User: The target is the ChsH2 C-terminal OB-fold domain-containing protein from Pseudoteredinibacter, possibly just one domain of it: MVGQSINGHGPWAEYQQRLNAGQFCIQQGGNGDYFFYPRVNVPAQGGTDWQWVEASGRASIYSLSRIPQRPERGGDYYVAIVELAEGPRLMSQLRLNLDAQPQIGDSVLAIIEQKEDADALLVFQHGEVA

The starting nanobody, numbered sequentially, is: EVQLVESGGGLVQPGGSLRLSCAASGRTIITGIMGWFRQAPGKGRELVASIYVFGGETYYPDSVEGRFTISRDNAKRMVYLQMNSLRAEDTAVYYCAALIILGGTIRPDYWGQGTQVTVSS

The predicted pose of the binder on its target:
């Protein structure tokens, strides 16, 4: 049985479906390395020897940009490249606590936000679990 | 908003067990840190369990450690609290909450309506 058939949805669609179900999954190759963004072939080695695994959700800020936005649209926000504990880096928005001053190297935790009738969004909350 | 609905409360004898359930729904659903709080008569709300649902890390205060277990079914958007070896002092209204981190402190952002747990002979 080919559960990873490319005749269906591609890896990006599978990732989004899992995210919409409240699951943050990343790919792990047969060599044990993790990778993100979703793709058909294992980076560098090629081939389709990989599986979905649930990510820990733990990450750190690798780079950080403050994006200006008018107050009526929600005010300024941060976009970051975060480095997952598993290794891969990805770009995401940060959700800030009231007194947060985010800095490169700070810990962040994945959260999934889903509004009615929309695809889920992976974002990262500044802070850490005890 | 997020709506949280608790169920599974009731009357139980000391030493007994109950399993509370919390269903998350509404126009916005947030998946991340969830917790259970309780409020005994005349007292404030206190945290009794929390979970970060992706990594599975949990926290319990000493008063319930070893007796209560928090868990989550992400596919069903459910959070559970298994309560074993119940004592009279566990009598309270139990609330499910979605938690945020604020200044390094985990704080509730959304609450359910609560479910009564009564432990008596």
């Amino acid at each position: 049985m080919v559960g990873q058939s490319i005749n269906g949805h591609g890896p990006w669609a599978e990732y989004q479906q899992r995210l919409n179900a409240g699951q943050f999954c990343i790919q792990q190759g047969g060599n044990g390395d993790y990778f993100f963004y979703p793709r058909v072939n294992v980076p560098a080695q090629g081939g389709t020897d990989w599986q979905w695994v649930e990510a820990s959700g733990r990450a750190s800020i690798y780079s950080l940009s403050r994006i200006p936005q008018r107050p009526e649209r929600g005010g300024d926000y941060y976009v970051a490249i975060v480095e997952l504990a598993e290794g891969p880096r990805l770009m995401s928005q940060l959700r800030l606590n009231l007194d947060a001053q985010p800095q490169i190297g700070d810990s962040v935790l994945a959260i999934i936000e889903q509004k009615e009738d929309a695809d889920a969004l992976l974002v990262f909350q500044h802070g850490e679990v005890a | 908003e997020v709506q949280l609905v608790e169920s599974g409360g009731g009357l139980v004898q000391p030493g007994g067990s109950l399993r509370l359930s919390c269903a998350a729904s509404g126009r916005t659903i947030i998946t991340g840190i969830m917790g259970w709080f309780r409020q005994a008569p005349g007292k404030g709300r206190e945290l009794v369990a929390s979970i970060y649902v992706f990594g599975g890390e949990t926290y319990y205060p000493d008063s319930v450690e070893g007796r209560f277990t928090i868990s989550r079914d992400n596919a069903k958007r459910m959070v559970y609290l298994q309560m074993n070896s119940l004592r009279a002092e566990d009598t309270a209204v139990y609330y499910c909450a979605a938690l945020i981190i604020l200044g390094g402190t985990i704080r509730p952002d959304y609450w359910g309506q609560g479910t009564q747990v009564t432990v008596s002979s």

All structures and binding outcomes here are computed predictions, not assay results.

Will isoleucine in place of Glu57, in CDR2, let the binder engage the target more strongly?

Model: Yes, more strongly, by prediction. Glu57 forms a salt bridge with target Arg58, whereas isoleucine rests against target Val129. That nonpolar contact may offset the lost charge pair, although binder Arg27 and Gly55 also lose contacts. This mutant becomes the template, the best design so far, on which further substitutions are made.

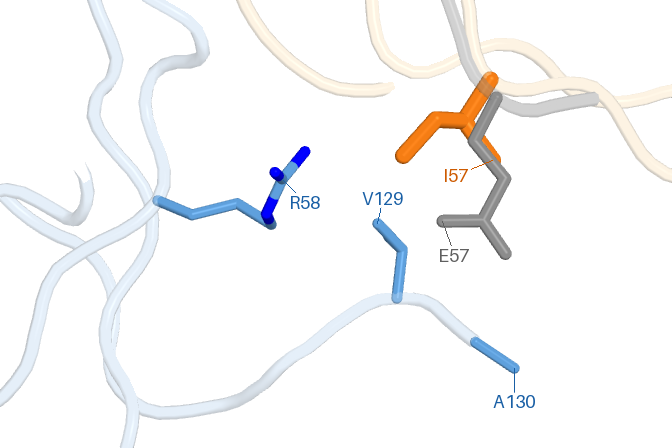
Isoleucine in place of Glu57 near target Arg58 and Val129, with the old side chain gray, the new one orange and target residues blue. These views use one predicted model apiece and draw its polar contacts as dashes; only those that persist from model to model count as bonds in the text.

User: Do lysine in place of Tyr52 in CDR2 and tyrosine in place of Ile100 in CDR3 bring about stronger binding?

Model: No, predicted binding weakens sharply, with no reliable pose. Tyr52 hydrogen-bonds to the backbone of target Gly57 and Ala110 and lies against Gly57, Leu109 and Val129, while Ile100 only grazes target Gln125. Losing Tyr52 is the likelier cause, but the pair is not separated.

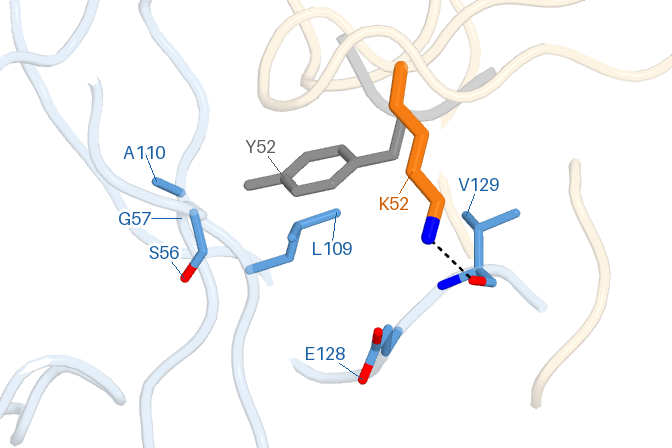
Lysine in place of Tyr52, near target Gly57, Leu109, Ala110 and Val129.

User: With glutamate in place of Ile29, in CDR1, would binding suffer?

Model: Yes, it is expected to suffer badly, and placement becomes uncertain. Ile29 makes a backbone-to-backbone hydrogen bond with target Gln114. Glutamate could in principle do the same, so that contact does not explain the loss.

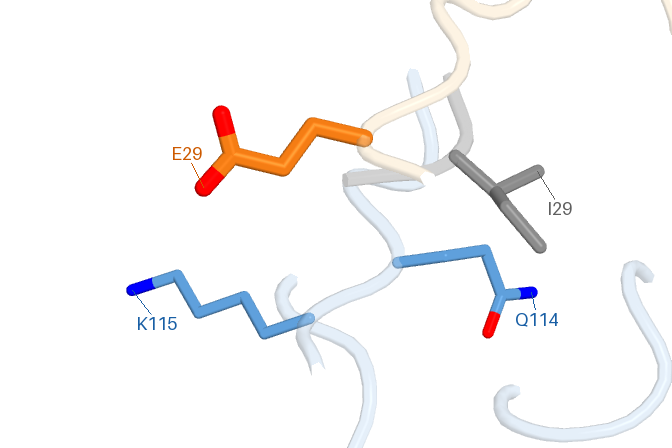
Glutamate in place of Ile29, near target Gln114 and Lys115.

User: Any binding penalty from leucine in place of Ile29?

Model: Yes, a large predicted penalty, again without a dependable pose. Leucine matches isoleucine in size and is also nonpolar, so those properties alone do not preserve the pairing with target Gln114. The reason remains unclear.

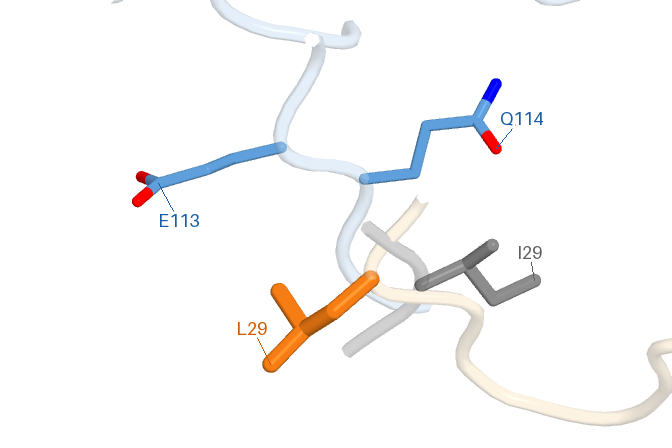
Leucine in place of Ile29, near target Glu113 and Gln114.

User: Will phenylalanine in place of Tyr52 let the binder engage more strongly?

Model: No, far less strongly in the prediction, which settles on no clear pose. The ring remains and only the hydroxyl goes, suggesting that its hydrogen bonds to the backbone of target Gly57 and Ala110 anchor CDR2.

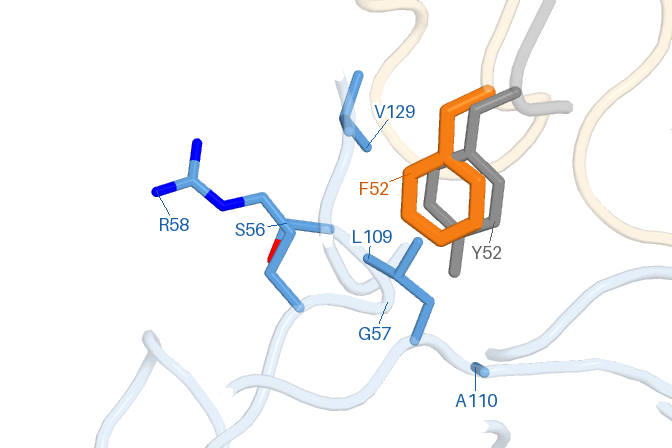
Phenylalanine in place of Tyr52, near target Gly57, Leu109, Ala110 and Val129.

User: Do aspartate in place of Gly32 in CDR1, arginine in place of Tyr52 and threonine in place of Gly55 in CDR2 strengthen binding?

Model: No, computed binding weakens greatly and the arrangement is unresolved. In the template, Gly32 brushes target Ile111 and Gly55 has no lasting contact. Removing the tyrosine could be enough, although either glycine replacement might also strain its loop.

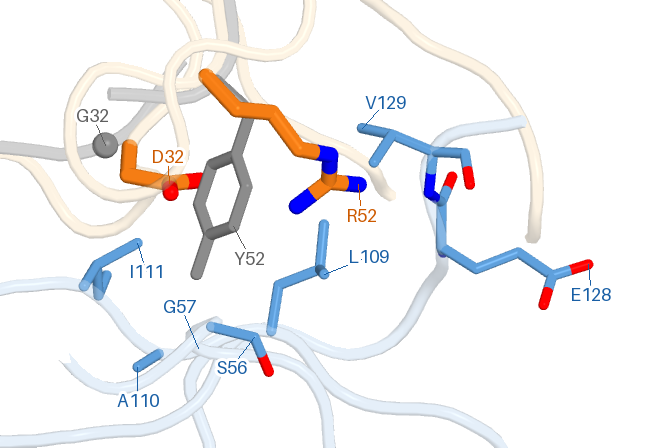
Arginine in place of Tyr52 and aspartate in place of Gly32, overlaid on the template's pose near target Gly57, Ala110 and Ile111.

User: With glutamate in place of Thr31 in CDR1, tyrosine in place of Phe54 in CDR2 and histidine in place of Ile100, would binding suffer?

Model: Yes, severely by prediction, with no trustworthy pose. Thr31 pairs its backbone with target Ile112, and Phe54 sits against target Phe24, Ala110 and Ile112. Added charge or polarity may suit this nonpolar patch poorly, but no single substitution can be blamed.

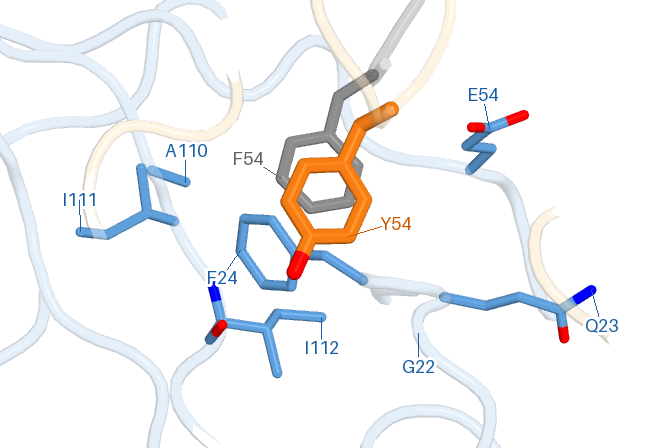
Tyrosine in place of Phe54, overlaid on the template's pose near target Phe24, Ala110 and Ile112.

User: Any penalty from leucine in place of Ile29, proline in place of Gly32 and tryptophan in place of Tyr52?

Model: Yes, a heavy modelled penalty, and the binder cannot be placed reliably. Leu29 is already unfavorable alone. Proline might additionally distort the loop beside target Ile111, and tryptophan lacks the hydroxyl that reaches the target's backbone.

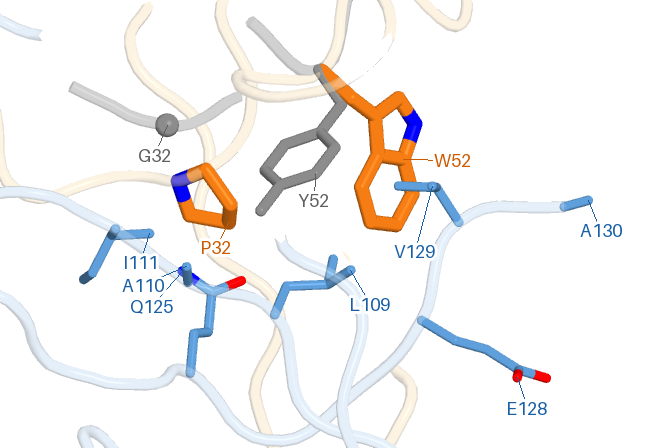
Tryptophan in place of Tyr52 and proline in place of Gly32, overlaid on the template's pose near target Leu109, Ala110 and Ile111.

User: Will isoleucine in place of Thr31 let the binder engage more strongly?

Model: Yes, stronger engagement is predicted. The backbone hydrogen bond to target Ile112 survives, and the new side chain also presses against that residue. Isoleucine keeps threonine's strand-friendly branching while offering more nonpolar surface, which plausibly helps. Binder Phe54 and Ala75 also gain contacts with target Gln23 and Ala21, respectively. This is the new template.

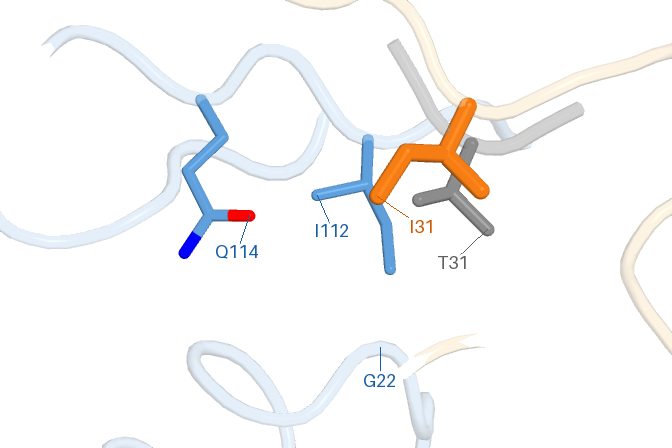
Isoleucine in place of Thr31, near target Gly22, Ile112 and Gln114.

User: Do isoleucine in place of Phe54 and aspartate in place of Leu102, in CDR3, bring about stronger binding?

Model: Yes, stronger computed binding results. Ile54 keeps target Phe24, Ala110 and Ile112 and trades Gln23 for Ile111, so a branched side chain may fit this patch well. Asp102 only skims target Asn97, which leucine lay against, and binder Ile57 and Ala75 lose their packing. Neither substitution earns sole credit, and both carry forward.

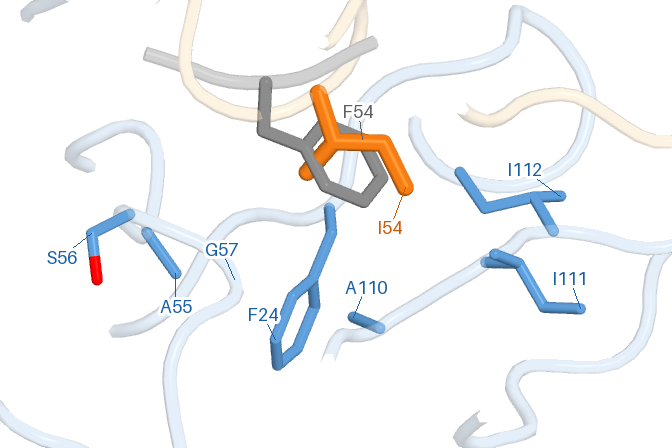
Isoleucine in place of Phe54, near target Phe24, Ala110, Ile111 and Ile112.

User: With tyrosine in place of Ile29 and, in CDR3, proline in place of Ile101 and leucine in place of Ile106, would binding suffer?

Model: No, predicted binding actually improves. Tyr29 keeps the backbone bond to target Gln114. Pro101 retains target Gln125 and Gly127, gives up Glu128 and makes a backbone hydrogen bond to Asn97, which binder Arg107 now bonds to as well. Leu106 loses a faint contact with target Val129, and binder Ile30 leaves target Glu113. Proline may steady CDR3, though its share is not isolated. All three enter the template.

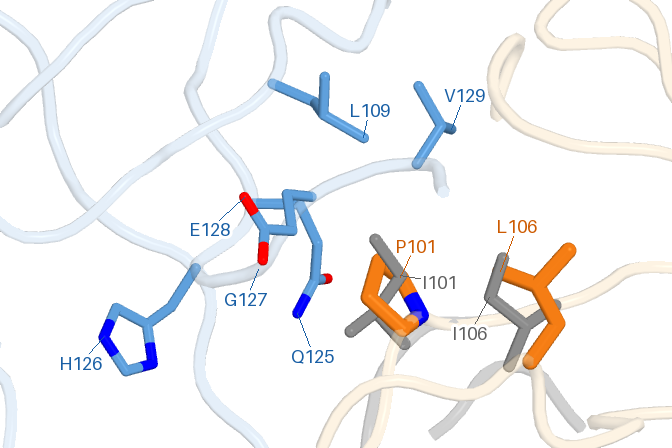
Proline in place of Ile101 and leucine in place of Ile106, near target Gln125, Gly127 and Val129.

User: Any penalty from glycine in place of Pro101?

Model: Yes, a predicted penalty. Proline's packing and hydrogen bond give way to glancing contact with target Gln125 and His126. Binder Arg107 also loses target Asn97, and binder Ile33 loses target Val129. Glycine probably offers too little surface and too much flexibility, so proline stays.

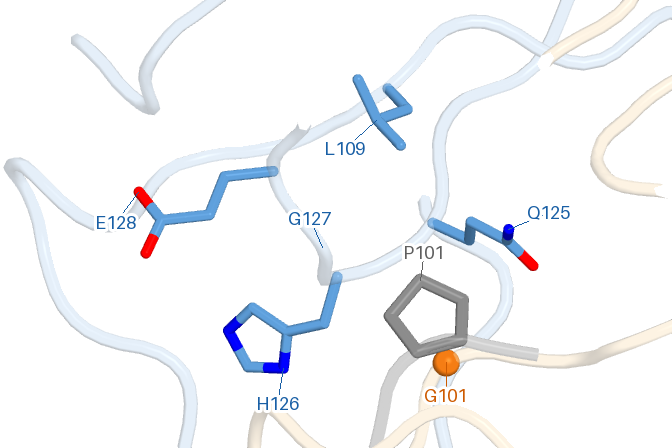
Glycine in place of Pro101, near target Gln125, His126 and Gly127.

User: Will asparagine in place of Tyr52 let the binder engage more strongly?

Model: No, much less strongly as modelled, with no credible pose. Asparagine can form hydrogen bonds, but is probably too short to reach the backbone of target Gly57 and Ala110, and has no ring to cover Leu109 and Val129.

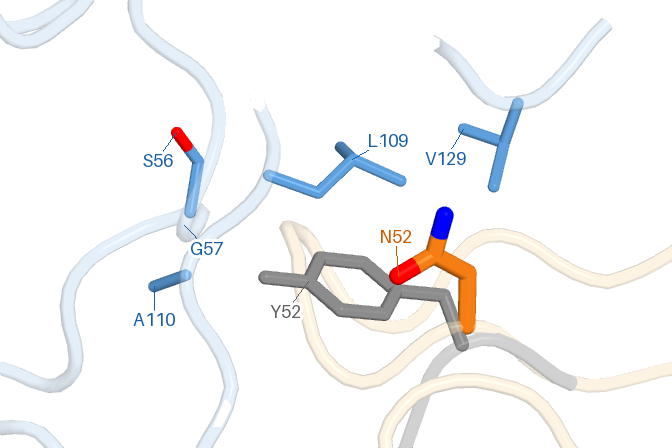
Asparagine in place of Tyr52, overlaid on the template's pose near target Gly57, Leu109, Ala110 and Val129.

User: Do histidine in place of Ile31, lysine in place of Ile54 and threonine in place of Asp102 strengthen binding?

Model: No, expected binding falls steeply and the pose is in doubt. Both isoleucines lie against target Ile112, while Asp102 hardly meets the target. Putting polar and charged groups on that nonpolar patch is a plausible cause, though the effects are not separated.

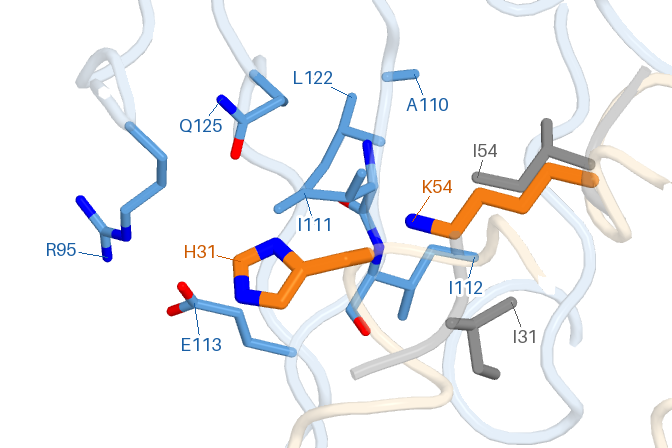
Lysine in place of Ile54 and histidine in place of Ile31, overlaid on the template's pose near target Ala110, Ile111 and Ile112.

User: With alanine in place of Pro101 and lysine in place of Arg107, both in CDR3, would binding suffer?

Model: Yes, it is predicted to suffer. Alanine only brushes target Gln125, His126 and Gly127, and both positions lose their hydrogen bonds to target Asn97. Binder Ile57 replaces Ile33 against target Val129. The resemblance to the glycine mutant suggests that losing proline matters, leaving lysine's role uncertain.

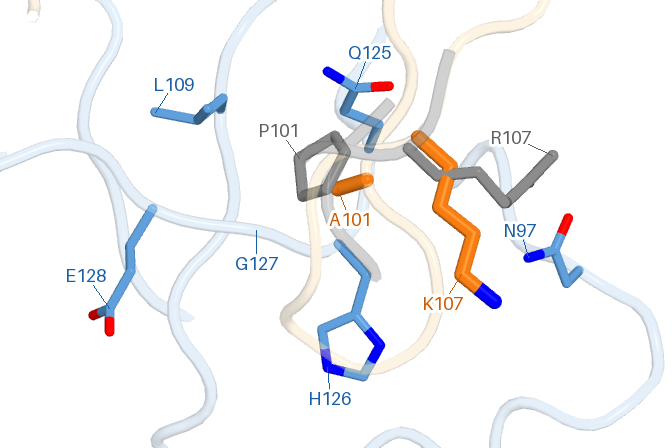
Alanine in place of Pro101 and lysine in place of Arg107, near target Asn97, Gln125 and Gly127.

User: Any penalty from tyrosine in place of Gly55 and asparagine in place of Asp102?

Model: Yes, a large computed penalty, with no secure placement. Gly55 and Asp102 only lightly touch target Ser56 and Asn97, respectively, so lost contacts explain little. A bulky ring might crowd the target or distort the CDR2 turn, but asparagine could contribute too.

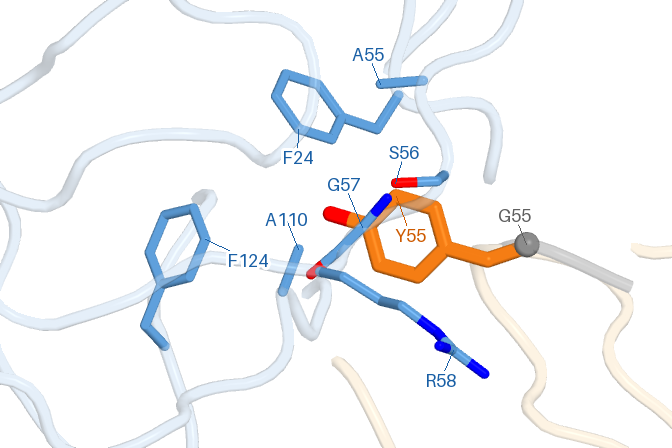
Tyrosine in place of Gly55, overlaid on the template's pose near target Ala55, Ser56 and Gly57.

User: Will threonine in place of Val53 and serine in place of Ile57 in CDR2, with alanine in place of Asp109 in CDR3, let the binder engage more strongly?

Model: Yes, more strongly, by prediction. Ile57 only grazes target Arg58 and Val129 in this template, whereas serine hydrogen-bonds to Arg58. That may explain the gain, although binder positions 53 and 109, with no steady target contact before or after, could act indirectly. All three are kept.

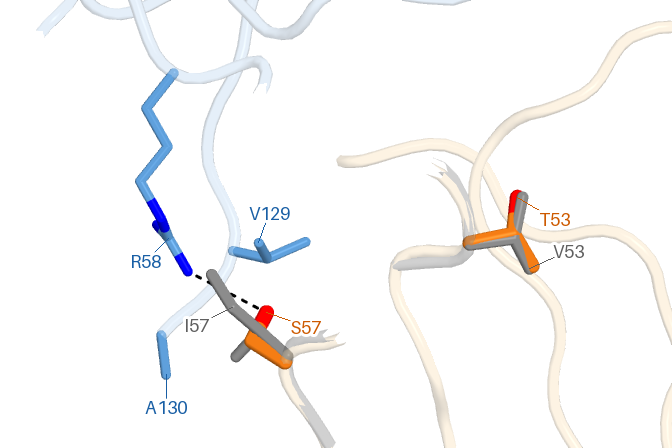
Serine in place of Ile57 and threonine in place of Val53, with target Arg58, Val129 and Ala130.

User: Which design is best overall, and what does this target want from a binder?

Model: That last mutant is best, with a confidently modelled interface and far better predicted binding than the start. Its sequence is: EVQLVESGGGLVQPGGSLRLSCAASGRTYIIGIMGWFRQAPGKGRELVASIYTIGGSTYYPDSVEGRFTISRDNAKRMVYLQMNSLRAEDTAVYYCAALIPDGGTLRPAYWGQGTQVTVSS

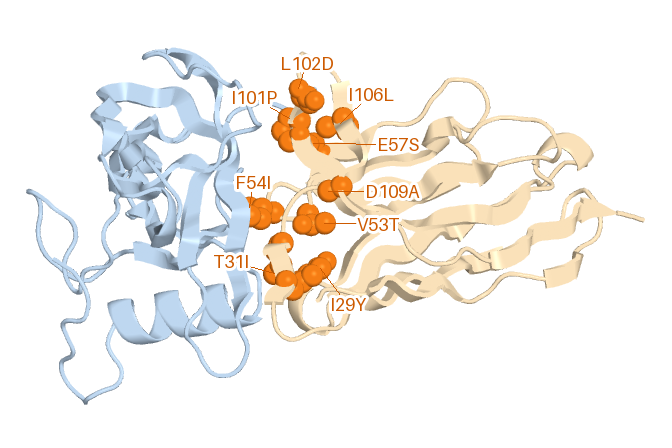
The final complex, with the target pale blue, the binder pale orange and side chains that differ from the start as orange spheres.

The predictions favor a binder that pairs the backbone of CDR1 positions 27, 29 and 31 with target Glu116, Gln114 and Ile112, and covers the nonpolar patch around Ile112 with isoleucines at binder positions 31 and 54. Tyr52 appears central, probably because it offers both a ring and a well-placed hydroxyl. In CDR3, they favor Pro101 against target Gln125 and Gly127, with Arg107 reaching target Asn97. Binder position 57 is more permissive, serving either a nonpolar contact with target Val129 or a hydrogen bond to Arg58.

They disfavor replacing Tyr52, shrinking position 101 to glycine or alanine, and using glutamate or leucine at position 29, where isoleucine and tyrosine are tolerated. More tentatively, since the evidence comes from combined substitutions, they favor keeping Gly32 and Gly55 and avoiding charged side chains at binder positions 31 and 54.